# Mutational analysis of a minibinder against a Rhodococcus tautomerase-like protein

The target was a tautomerase cis-CaaD-like domain-containing protein from an unclassified Rhodococcus.

Target sequence: MPLWNIRTAKNVYTADDKKAFADSITSFYLDVVGLPKFYTSVVFHEFDPENFFLGGEPTDDFVLIEVVHVARNMDELSEKLGTTMTEDDLYSLMRESFAGIIRPFVDDRGLRWETAVVEGLFKSWMIDGMTPPPPFSDAEKTWARQNKPSPYDTASA

Starting binder sequence: SDEELIRGSPTARELLHLIKKLTESVIFSQRLKANGDEEREELILDDDELMIVIRFIMFMAKLFMPTLPKLVKENQ

Predicted starting complex, target first:
């Protein structure tokens, strides 16, 4: 996890669009955050007009994006940066990084959009029946290199 | 100016200022590390945190350089 749930009307994105959008999201978490590639899931949900409403009206030009995060605790990093960066500064940067990923697929296409981030509980997270290794642990780095989960020694993680 | 602040979204100048502030935060943390400042050791970025912040700065900088292919084409 991250999980991106991208909700649209039908026929908003081609297969190539979906692949490109999913690749951009996955590359951000791999190349910037350092997460194992397989931690990132991108799911497109497409709806007929009777199943998707904005402001009580059917919508065909709105993209609703839910982002679920679990793998990183950003609070400690935010505190370390807080001597020169305000919380508002950091959230502005985070929002603009997501906007940079999203805009080619929404604003550049005349689509409306909304995002929200949901923080999940690391302690309840499972992959293939295993508890994922702690952030930045040697086991997490091994999972990232091999791009798959594997058993690990919790005492050495 | 005031015109740049009307829309509720950051302008390119405002984003560059935020990236500069973030870069200065990294420099400040590394100066604390280099000076061995024990009173503020909890403000020192570890190697993993530092790498993420550097990669994030590079990612954000790349978002502002859409003309790079044009520069390559015109000159080089």
């Amino acid at each position: 996890m991250p999980l991106w749930n991208i909700r649209t009307a039908k026929n908003v994105y081609t297969a190539d669009d979906k692949k490109a959008f999913a690749d951009s999201i996955t590359s951000f978490y791999l190349d910037v955050v350092g997460l194992p590639k397989f931690y990132t899931s991108v799911v497109f949900h497409e709806f007929d007009p009777e199943n998707f409403f904005l402001g009580g009206e059917p919508t065909d030009d709105f993209v609703l994006i839910e982002v679920v995060h679990v793998a990183r605790n950003m609070d400690e990093l935010s505190e370390k940066l807080g001597t020169t960066m305000t919380e508002d500064d950091l959230y502005s940067l985070m929002r603009e990084s997501f906007a940079g990923i999203i805009r080619p697929f929404v604003d550049d296409r005349g689509l409306r959009w909304e995002t929200a981030v949901v923080e999940g509980l690391f302690k309840s997270w499972m992959i293939d029946g295993m508890t994922p290794p702690p952030p930045f642990s040697d086991a997490e780095k091994t999972w990232a290199r091999q791009n798959k989960p594997s058993p690990y020694d919790t005492a050495s993680a | 100016s005031d015109e740049e602040l009307i829309r509720g979204s950051p302008t390119a100048r405002e984003l560059l200022h935020l990236i500069k502030k973030l870069t200065e935060s990294v420099i400040f943390s590394q100066r604390l590390k280099a000076n061995g400042d024990e009173e503020r050791e909890e403000l020192i970025l570890d190697d993993d945190e530092l790498m993420i912040v550097i990669r994030f700065i590079m990612f954000m900088a790349k978002l502002f350089m859409p003309t790079l292919p044009k520069l390559v084409k015109e000159n080089q």

All structures and outcomes described here were computed, and none was measured experimentally.

## 1. Leu22Tyr

Against the starting design, the first incumbent, the Leu22Tyr mutant lost heavily on predicted affinity. Leu22, in binder helix 2, had packed against target Leu81, Met85 and Leu93, whereas the mutant could not be placed reliably. This hydrophobic patch probably could not accommodate a larger ring bearing a hydroxyl.

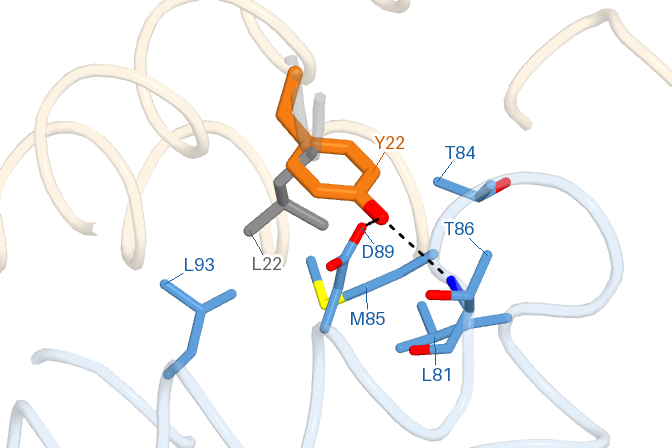
Leu22Tyr beside target Leu81, Met85 and Leu93, with the old side chain gray, the new one orange and target residues blue. Throughout, dashed lines are the polar contacts of just the one model drawn; some don't hold up in repeat predictions, and the text doesn't count them.

## 2. Leu18Phe, Leu43Tyr and Glu49Leu

Relative to the incumbent, Leu18Phe, Leu43Tyr and Glu49Leu made a far poorer predicted binder. Leu18 had contacted target Asp89 and Leu93, Leu43 had touched target Thr83, and Glu49 had formed a salt bridge with target Lys80. No credible complex emerged, so the effects of added bulk and lost charge could not be separated.

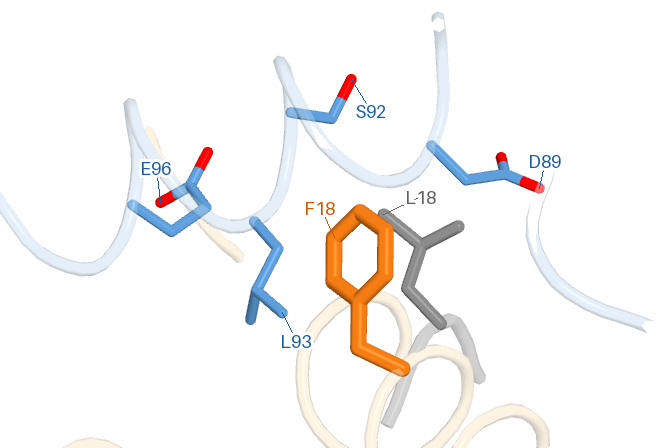
Leu18Phe with target Asp89, Ser92, Leu93 and Glu96.

## 3. Leu43Phe, Arg55Ile and Phe56Tyr

Leu43Phe, Arg55Ile and Phe56Tyr were predicted to weaken binding greatly, and the binding mode became uncertain. In binder helix 3, Arg55 had rested on target Val32, and Phe56 on target Val32, Leu93 and Ser97. Burying a hydroxyl in this largely apolar site may have been costly, although Phe56Tyr was never tested alone.

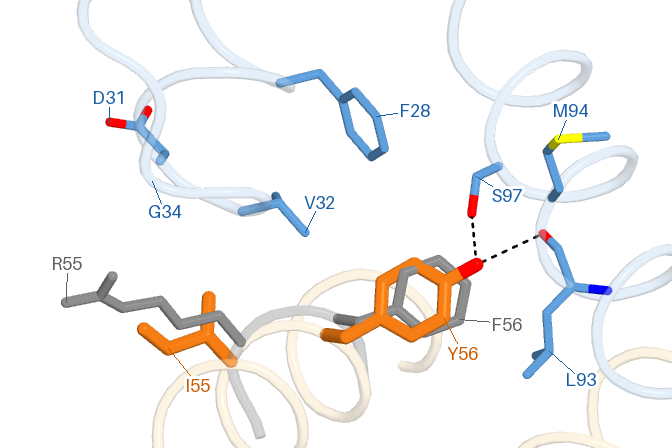
Phe56Tyr and Arg55Ile with target Val32, Leu93 and Ser97.

## 4. Leu43Phe

Against the incumbent, Leu43Phe alone roughly tied on predicted affinity and was not retained. This binder loop position kept its contact with target Thr83 and added one with target Lys80. Its tolerance of the ring suggested that the preceding loss stemmed from the helix 3 mutations.

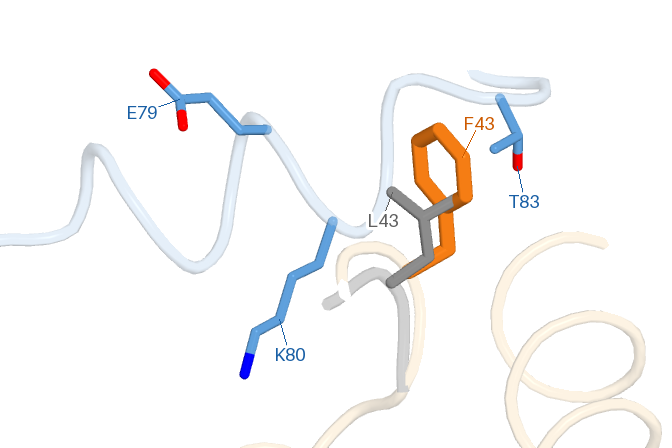
Leu43Phe with target Glu79, Lys80 and Thr83.

## 5. Leu63Arg

Leu63Arg made a better predicted binder, which became the incumbent. Leu63, in binder helix 3, had packed only against target Gly100. Arginine also reached target Ala99 and engaged target Glu96 through a salt bridge and a hydrogen bond to its backbone. These gains apparently outweighed repulsion from nearby target Arg103. Contacts along helix 2 also changed, with binder His17 gaining a hydrogen bond to target Asp89.

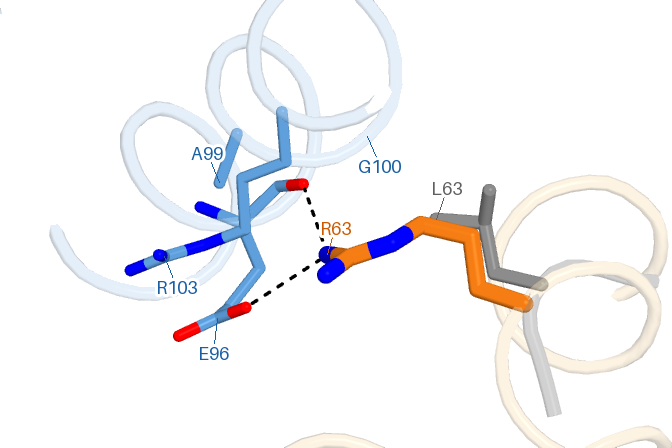
Leu63Arg with target Glu96, Ala99, Gly100 and Arg103.

## 6. Leu15Gln, Glu42Asp and Arg63Asn

Leu15Gln, Glu42Asp and Arg63Asn were predicted to leave binding essentially unchanged, so the incumbent stood. Binder positions 15 and 63 now only grazed target Glu96, giving up packing and a salt bridge respectively, while loop position 42 stayed at the edge of target Lys80. The contacts did not explain why these losses carried no net cost.

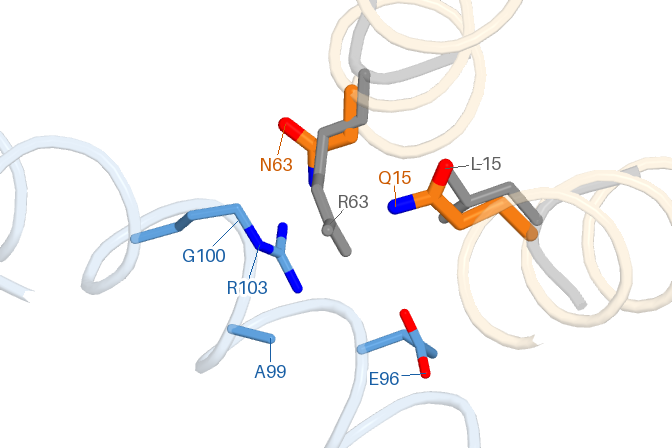
Arg63Asn and Leu15Gln with target Glu96, Gly100 and Arg103.

## 7. Glu24Asn, Phe28Leu and Arg63Lys

Against the incumbent, the mutant carrying Glu24Asn, Phe28Leu and Arg63Lys lost on computed affinity. Shrinking binder Phe28 loosened its packing against target Thr83 and Thr84, and position 24 lost a marginal contact with the latter. Lys63 bonded to the backbone of target Gly100 and no longer engaged target Glu96. Either the looser packing or this change of partner could have contributed.

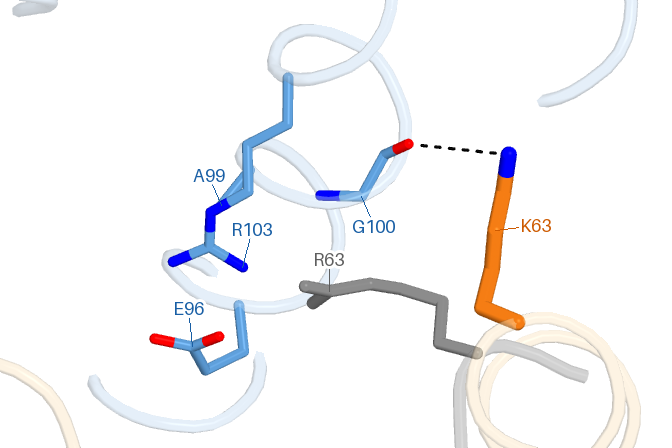
Arg63Lys with target Glu96, Gly100 and Arg103.

## 8. Glu42Asp, Arg63Asn and Pro69Glu

Relative to the incumbent, Glu42Asp, Arg63Asn and Pro69Glu made a better predicted binder, and all three were carried forward. The contacts offered no explanation: Asp42 still only brushed target Lys80, Asn63 gave up the salt bridge to target Glu96, and position 69 had no stable target contact before or after. Removing a proline may have stabilised binder helix 3, but mutant 6 also differed at position 15, so comparison with it did not isolate Pro69Glu.

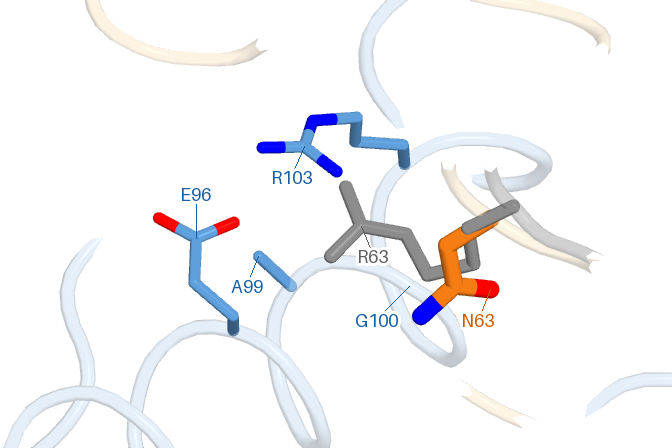
Arg63Asn with target Glu96, Ala99 and Gly100.

## 9. Leu22Val

Leu22Val was predicted to weaken binding severely. The incumbent's leucine lay against target Met85 and Leu93, whereas valine gave no dependable complex. Hydrophobicity alone seemed insufficient, perhaps because valine has less reach and its β-branch suits a helix poorly.

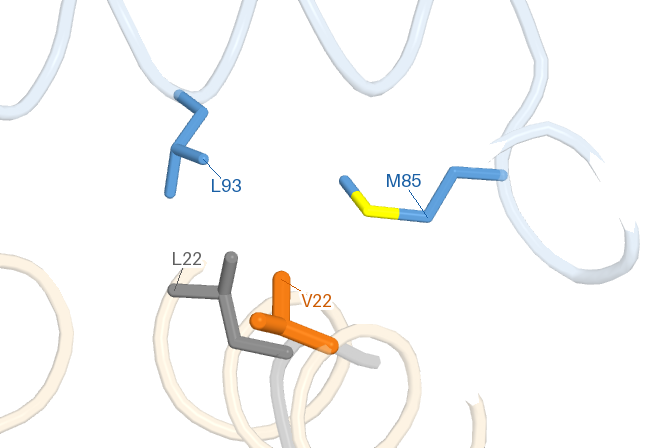
Leu22Val with target Met85 and Leu93.

## 10. Leu22Phe, Leu45Ile and Phe59Gly

The mutant combining Leu22Phe, Leu45Ile and Phe59Gly fell far behind the incumbent on predicted affinity and had no well-defined placement. Glycine removed a binder ring that had covered target Phe28, Val32, Ser97 and Ile101, and may also have destabilised helix 3. The cause remained ambiguous, since the sensitive Leu22 changed too, as did Leu45, which had adjoined target Lys80.

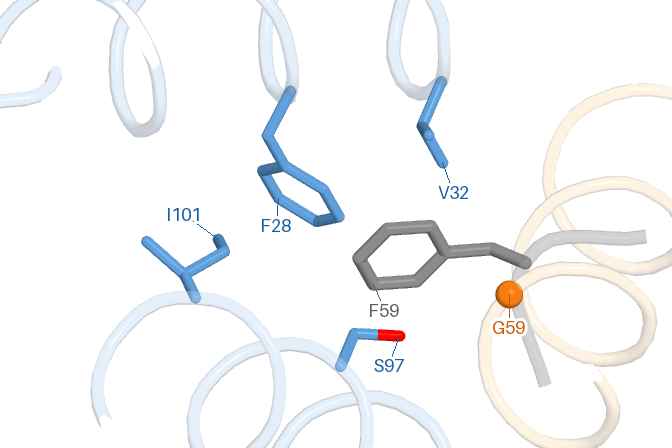
Phe59Gly with target Phe28, Val32, Ser97 and Ile101.

## 11. Leu22Arg

Relative to the incumbent, Leu22Arg made a much poorer predicted binder, again without a reliable complex. It introduced a charge where leucine had met target Met85 and Leu93. With the tyrosine and valine results, this suggested a site selective for both apolar character and shape.

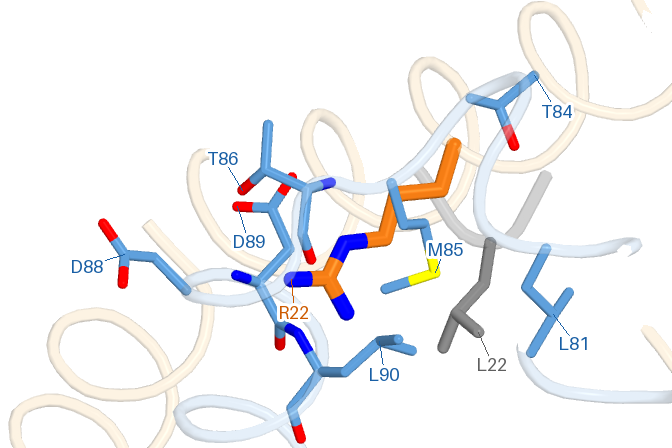
Leu22Arg, superimposed on the earlier design's pose, with target Leu81, Met85 and Asp89.

## 12. Leu15Gly, Asp42Gln and Ile44Lys

Leu15Gly, Asp42Gln and Ile44Lys were computed to weaken binding. The binder loop's contacts changed little: position 42 still skimmed target Lys80, and position 44 kept its backbone hydrogen bond to that residue. Gly15 lost leucine's packing against target Glu96 and may have loosened helix 2, making it a plausible but unproven cause.

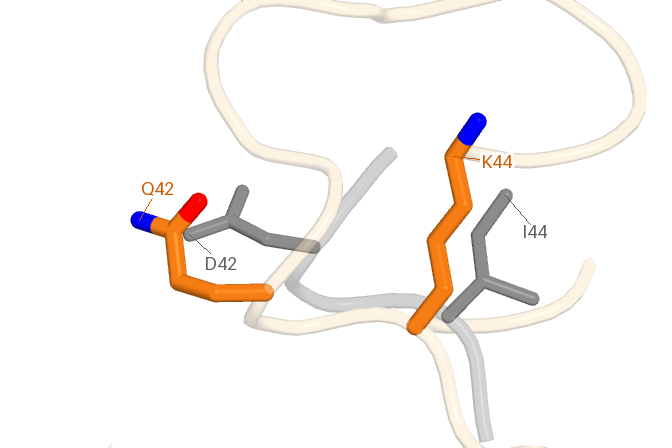
Ile44Lys and Asp42Gln, with no target residue near enough to be drawn.

## 13. Asp2Tyr, Leu15Gln and Met60Ile

The mutant carrying Asp2Tyr, Leu15Gln and Met60Ile won on predicted affinity and replaced the incumbent. Gln15 kept leucine's packing against target Glu96 and added a hydrogen bond, and binder Asn63 gained one to the same residue. Ile60 retained contact with target Leu93 and Glu96 but not Ser97, while Tyr2, in helix 1, made no lasting contact. Amides are good donors to a carboxylate, which may account for the gain, although no single mutation could be credited.

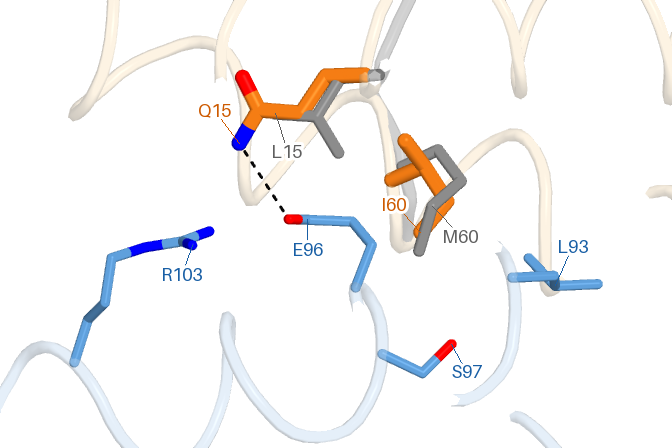
Met60Ile and Leu15Gln with target Leu93, Glu96 and Ser97.

## 14. Glu49Gln

Relative to the incumbent, Glu49Gln made a roughly equivalent predicted binder and was not kept. Glu49, in binder helix 3, had formed a salt bridge with target Lys80 while lying near target Glu76. Glutamine hydrogen-bonded to that lysine instead and still packed against target Leu77. Relief of charge repulsion may have offset the lost ion pair.

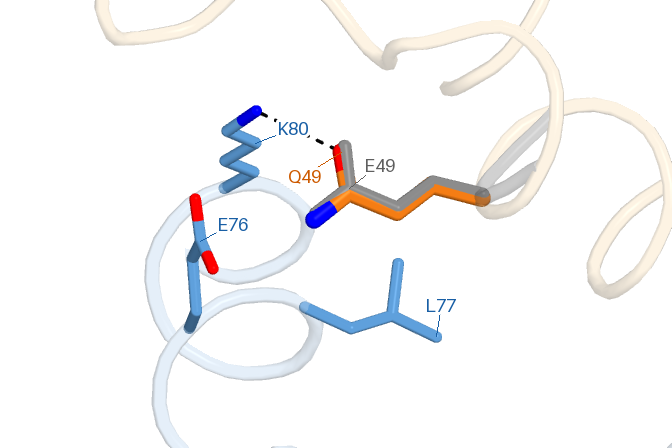
Glu49Gln with target Glu76, Leu77 and Lys80.

## 15. Glu14Tyr, Lys21Ser and Ile60Val

Glu14Tyr, Lys21Ser and Ile60Val were predicted to weaken binding. In binder helix 2, position 14 lost its hydrogen bond to target Ser92, and position 21 lost its bond to the backbone of target Thr84. Val60 scarcely reached target Leu93 and Glu96. Each mutation thinned the interface, so the cost may have been shared.

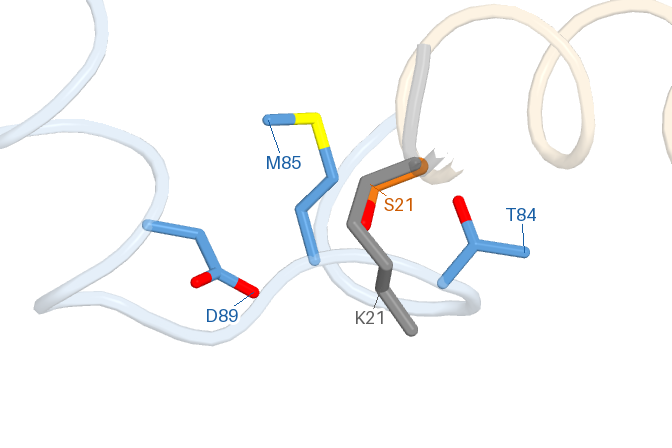
Lys21Ser with target Thr84, Met85 and Asp89.

## 16. Gln15His, Arg40Asn and Ile60Met

Against the incumbent, the combination of Gln15His, Arg40Asn and Ile60Met lost on modelled affinity. His15 preserved the hydrogen bond to target Glu96, Met60 regained target Ser97, and loop position 40 remained unengaged. The damage appeared indirect: binder Phe59 lost contact with target Ile101, and binder Asn63 lost its hydrogen bonds to target Glu96.

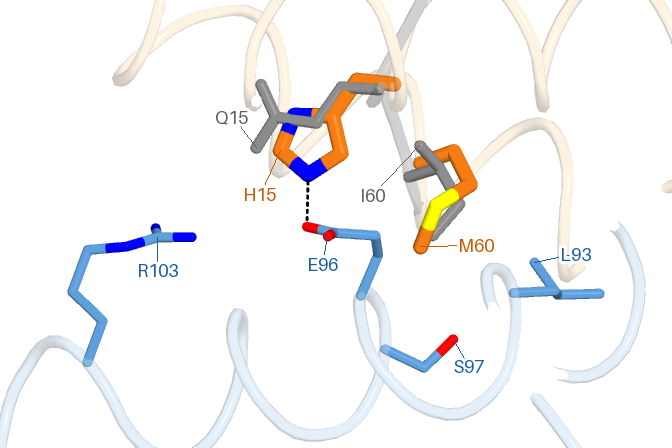
Ile60Met and Gln15His with target Leu93, Glu96 and Ser97.

## 17. Lys21His, Phe28Asn and Asn63Tyr

Lys21His, Phe28Asn and Asn63Tyr made a far poorer predicted binder than the incumbent. His21 kept the bond to the backbone of target Thr84, but Asn28 lost most of the ring's packing against target Thr83 and Thr84. Tyr63 turned from target Glu96 to target Gly100, and binder Gln15 also let go of that glutamate. Weakening both regions together may explain the size of the loss.

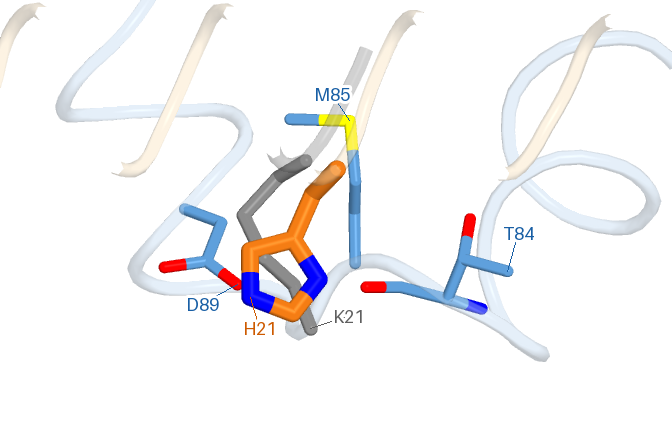
Lys21His with target Thr84, Met85 and Asp89.

## 18. Leu18Gln, Glu49Tyr and Phe56Met

Leu18Gln, Glu49Tyr and Phe56Met were predicted to weaken binding sharply, and the binder shifted on the target. Position 18 lost its packing against target Ser92 and Leu93, and position 56 lost target Phe28. Tyr49 traded the salt bridge to target Lys80 for broader packing and a hydrogen bond to target Glu76. Its new contacts apparently could not compensate for the disturbed hydrophobic centre.

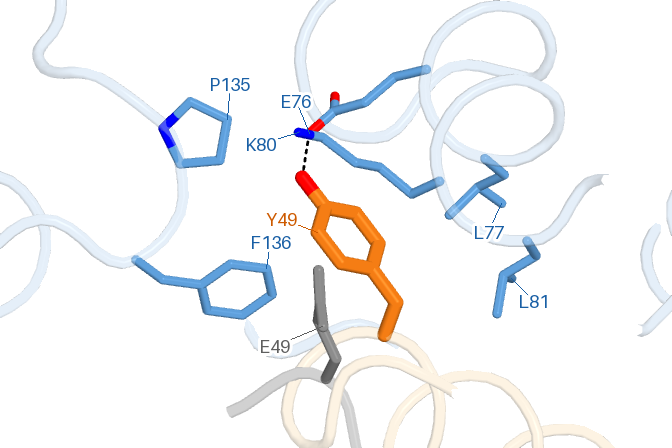
Glu49Tyr with target Glu76, Leu77, Lys80, Leu81 and Phe136.

## 19. Leu18His, Ile52Leu and Phe56Leu

Against the incumbent, the mutant carrying Leu18His, Ile52Leu and Phe56Leu lost by a wide margin on predicted affinity. His18 added hydrogen bonds to target Ser92 and Leu93, and Leu52 added packing against target Val33 and Leu77. However, Leu56 missed target Phe28, and binder Asn63 no longer bonded to target Glu96. As in mutant 18, a polar residue at position 18 accompanied loss of the ring at 56, and either may have been responsible.

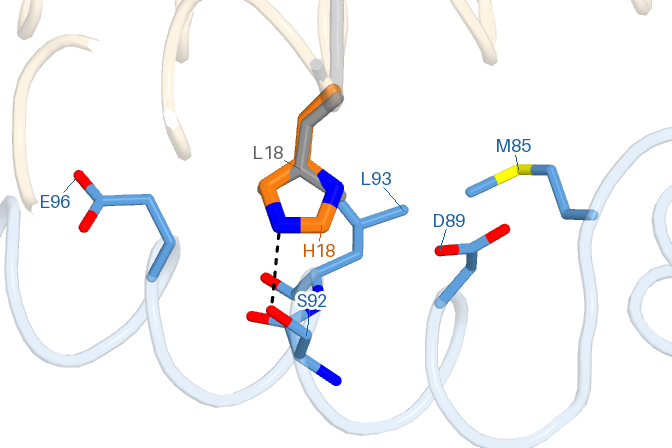
Leu18His with target Ser92, Leu93 and Glu96.

## The final design and what the predictions favored

Mutant 13 was the best design overall and was predicted to bind far better than the start, with a confidently modelled interface. It carried Asp2Tyr, Leu15Gln, Glu42Asp, Met60Ile, Leu63Asn and Pro69Glu.

Final binder sequence: SYEELIRGSPTAREQLHLIKKLTESVIFSQRLKANGDEEREDLILDDDELMIVIRFIMFIAKNFMPTLEKLVKENQ

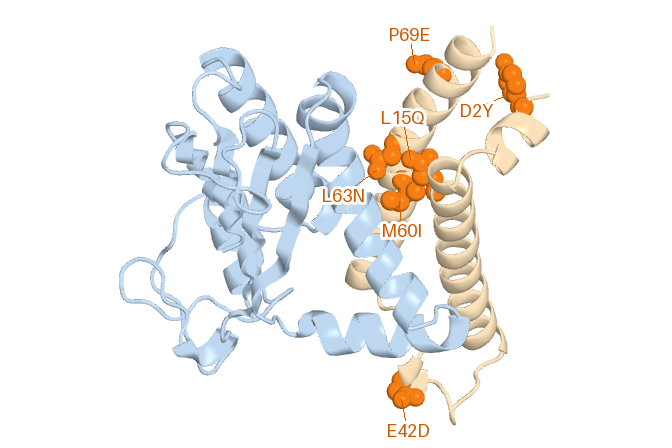
The final complex, with the target pale blue, the binder pale orange and side chains that differ from the start as orange spheres.

The predictions favored preserving the hydrophobic centre. The firmest case was leucine at binder position 22, against target Met85 and Leu93, where larger, smaller and charged replacements each fared much worse. Combined mutants gave less direct support to Leu18 and Ile60 against target Leu93, to Phe56 and Phe59 against target Phe28 and Val32, and to the binder's own Phe28 over target Thr83 and Thr84.

Around this centre, the predictions favored hydrogen-bond donors facing target Glu96, supplied first by binder Arg63 and finally by Gln15 and Asn63. They were also consistent with keeping binder Glu14 and Lys21 as polar partners for target Ser92 and Thr84. Near target Lys80 there was more freedom, as the binder tolerated phenylalanine at 43 and glutamine at 49. The changes to avoid were replacing Leu22 and, more tentatively, making position 18 polar, removing the interface's aromatic rings or placing glycine in the contacting helices.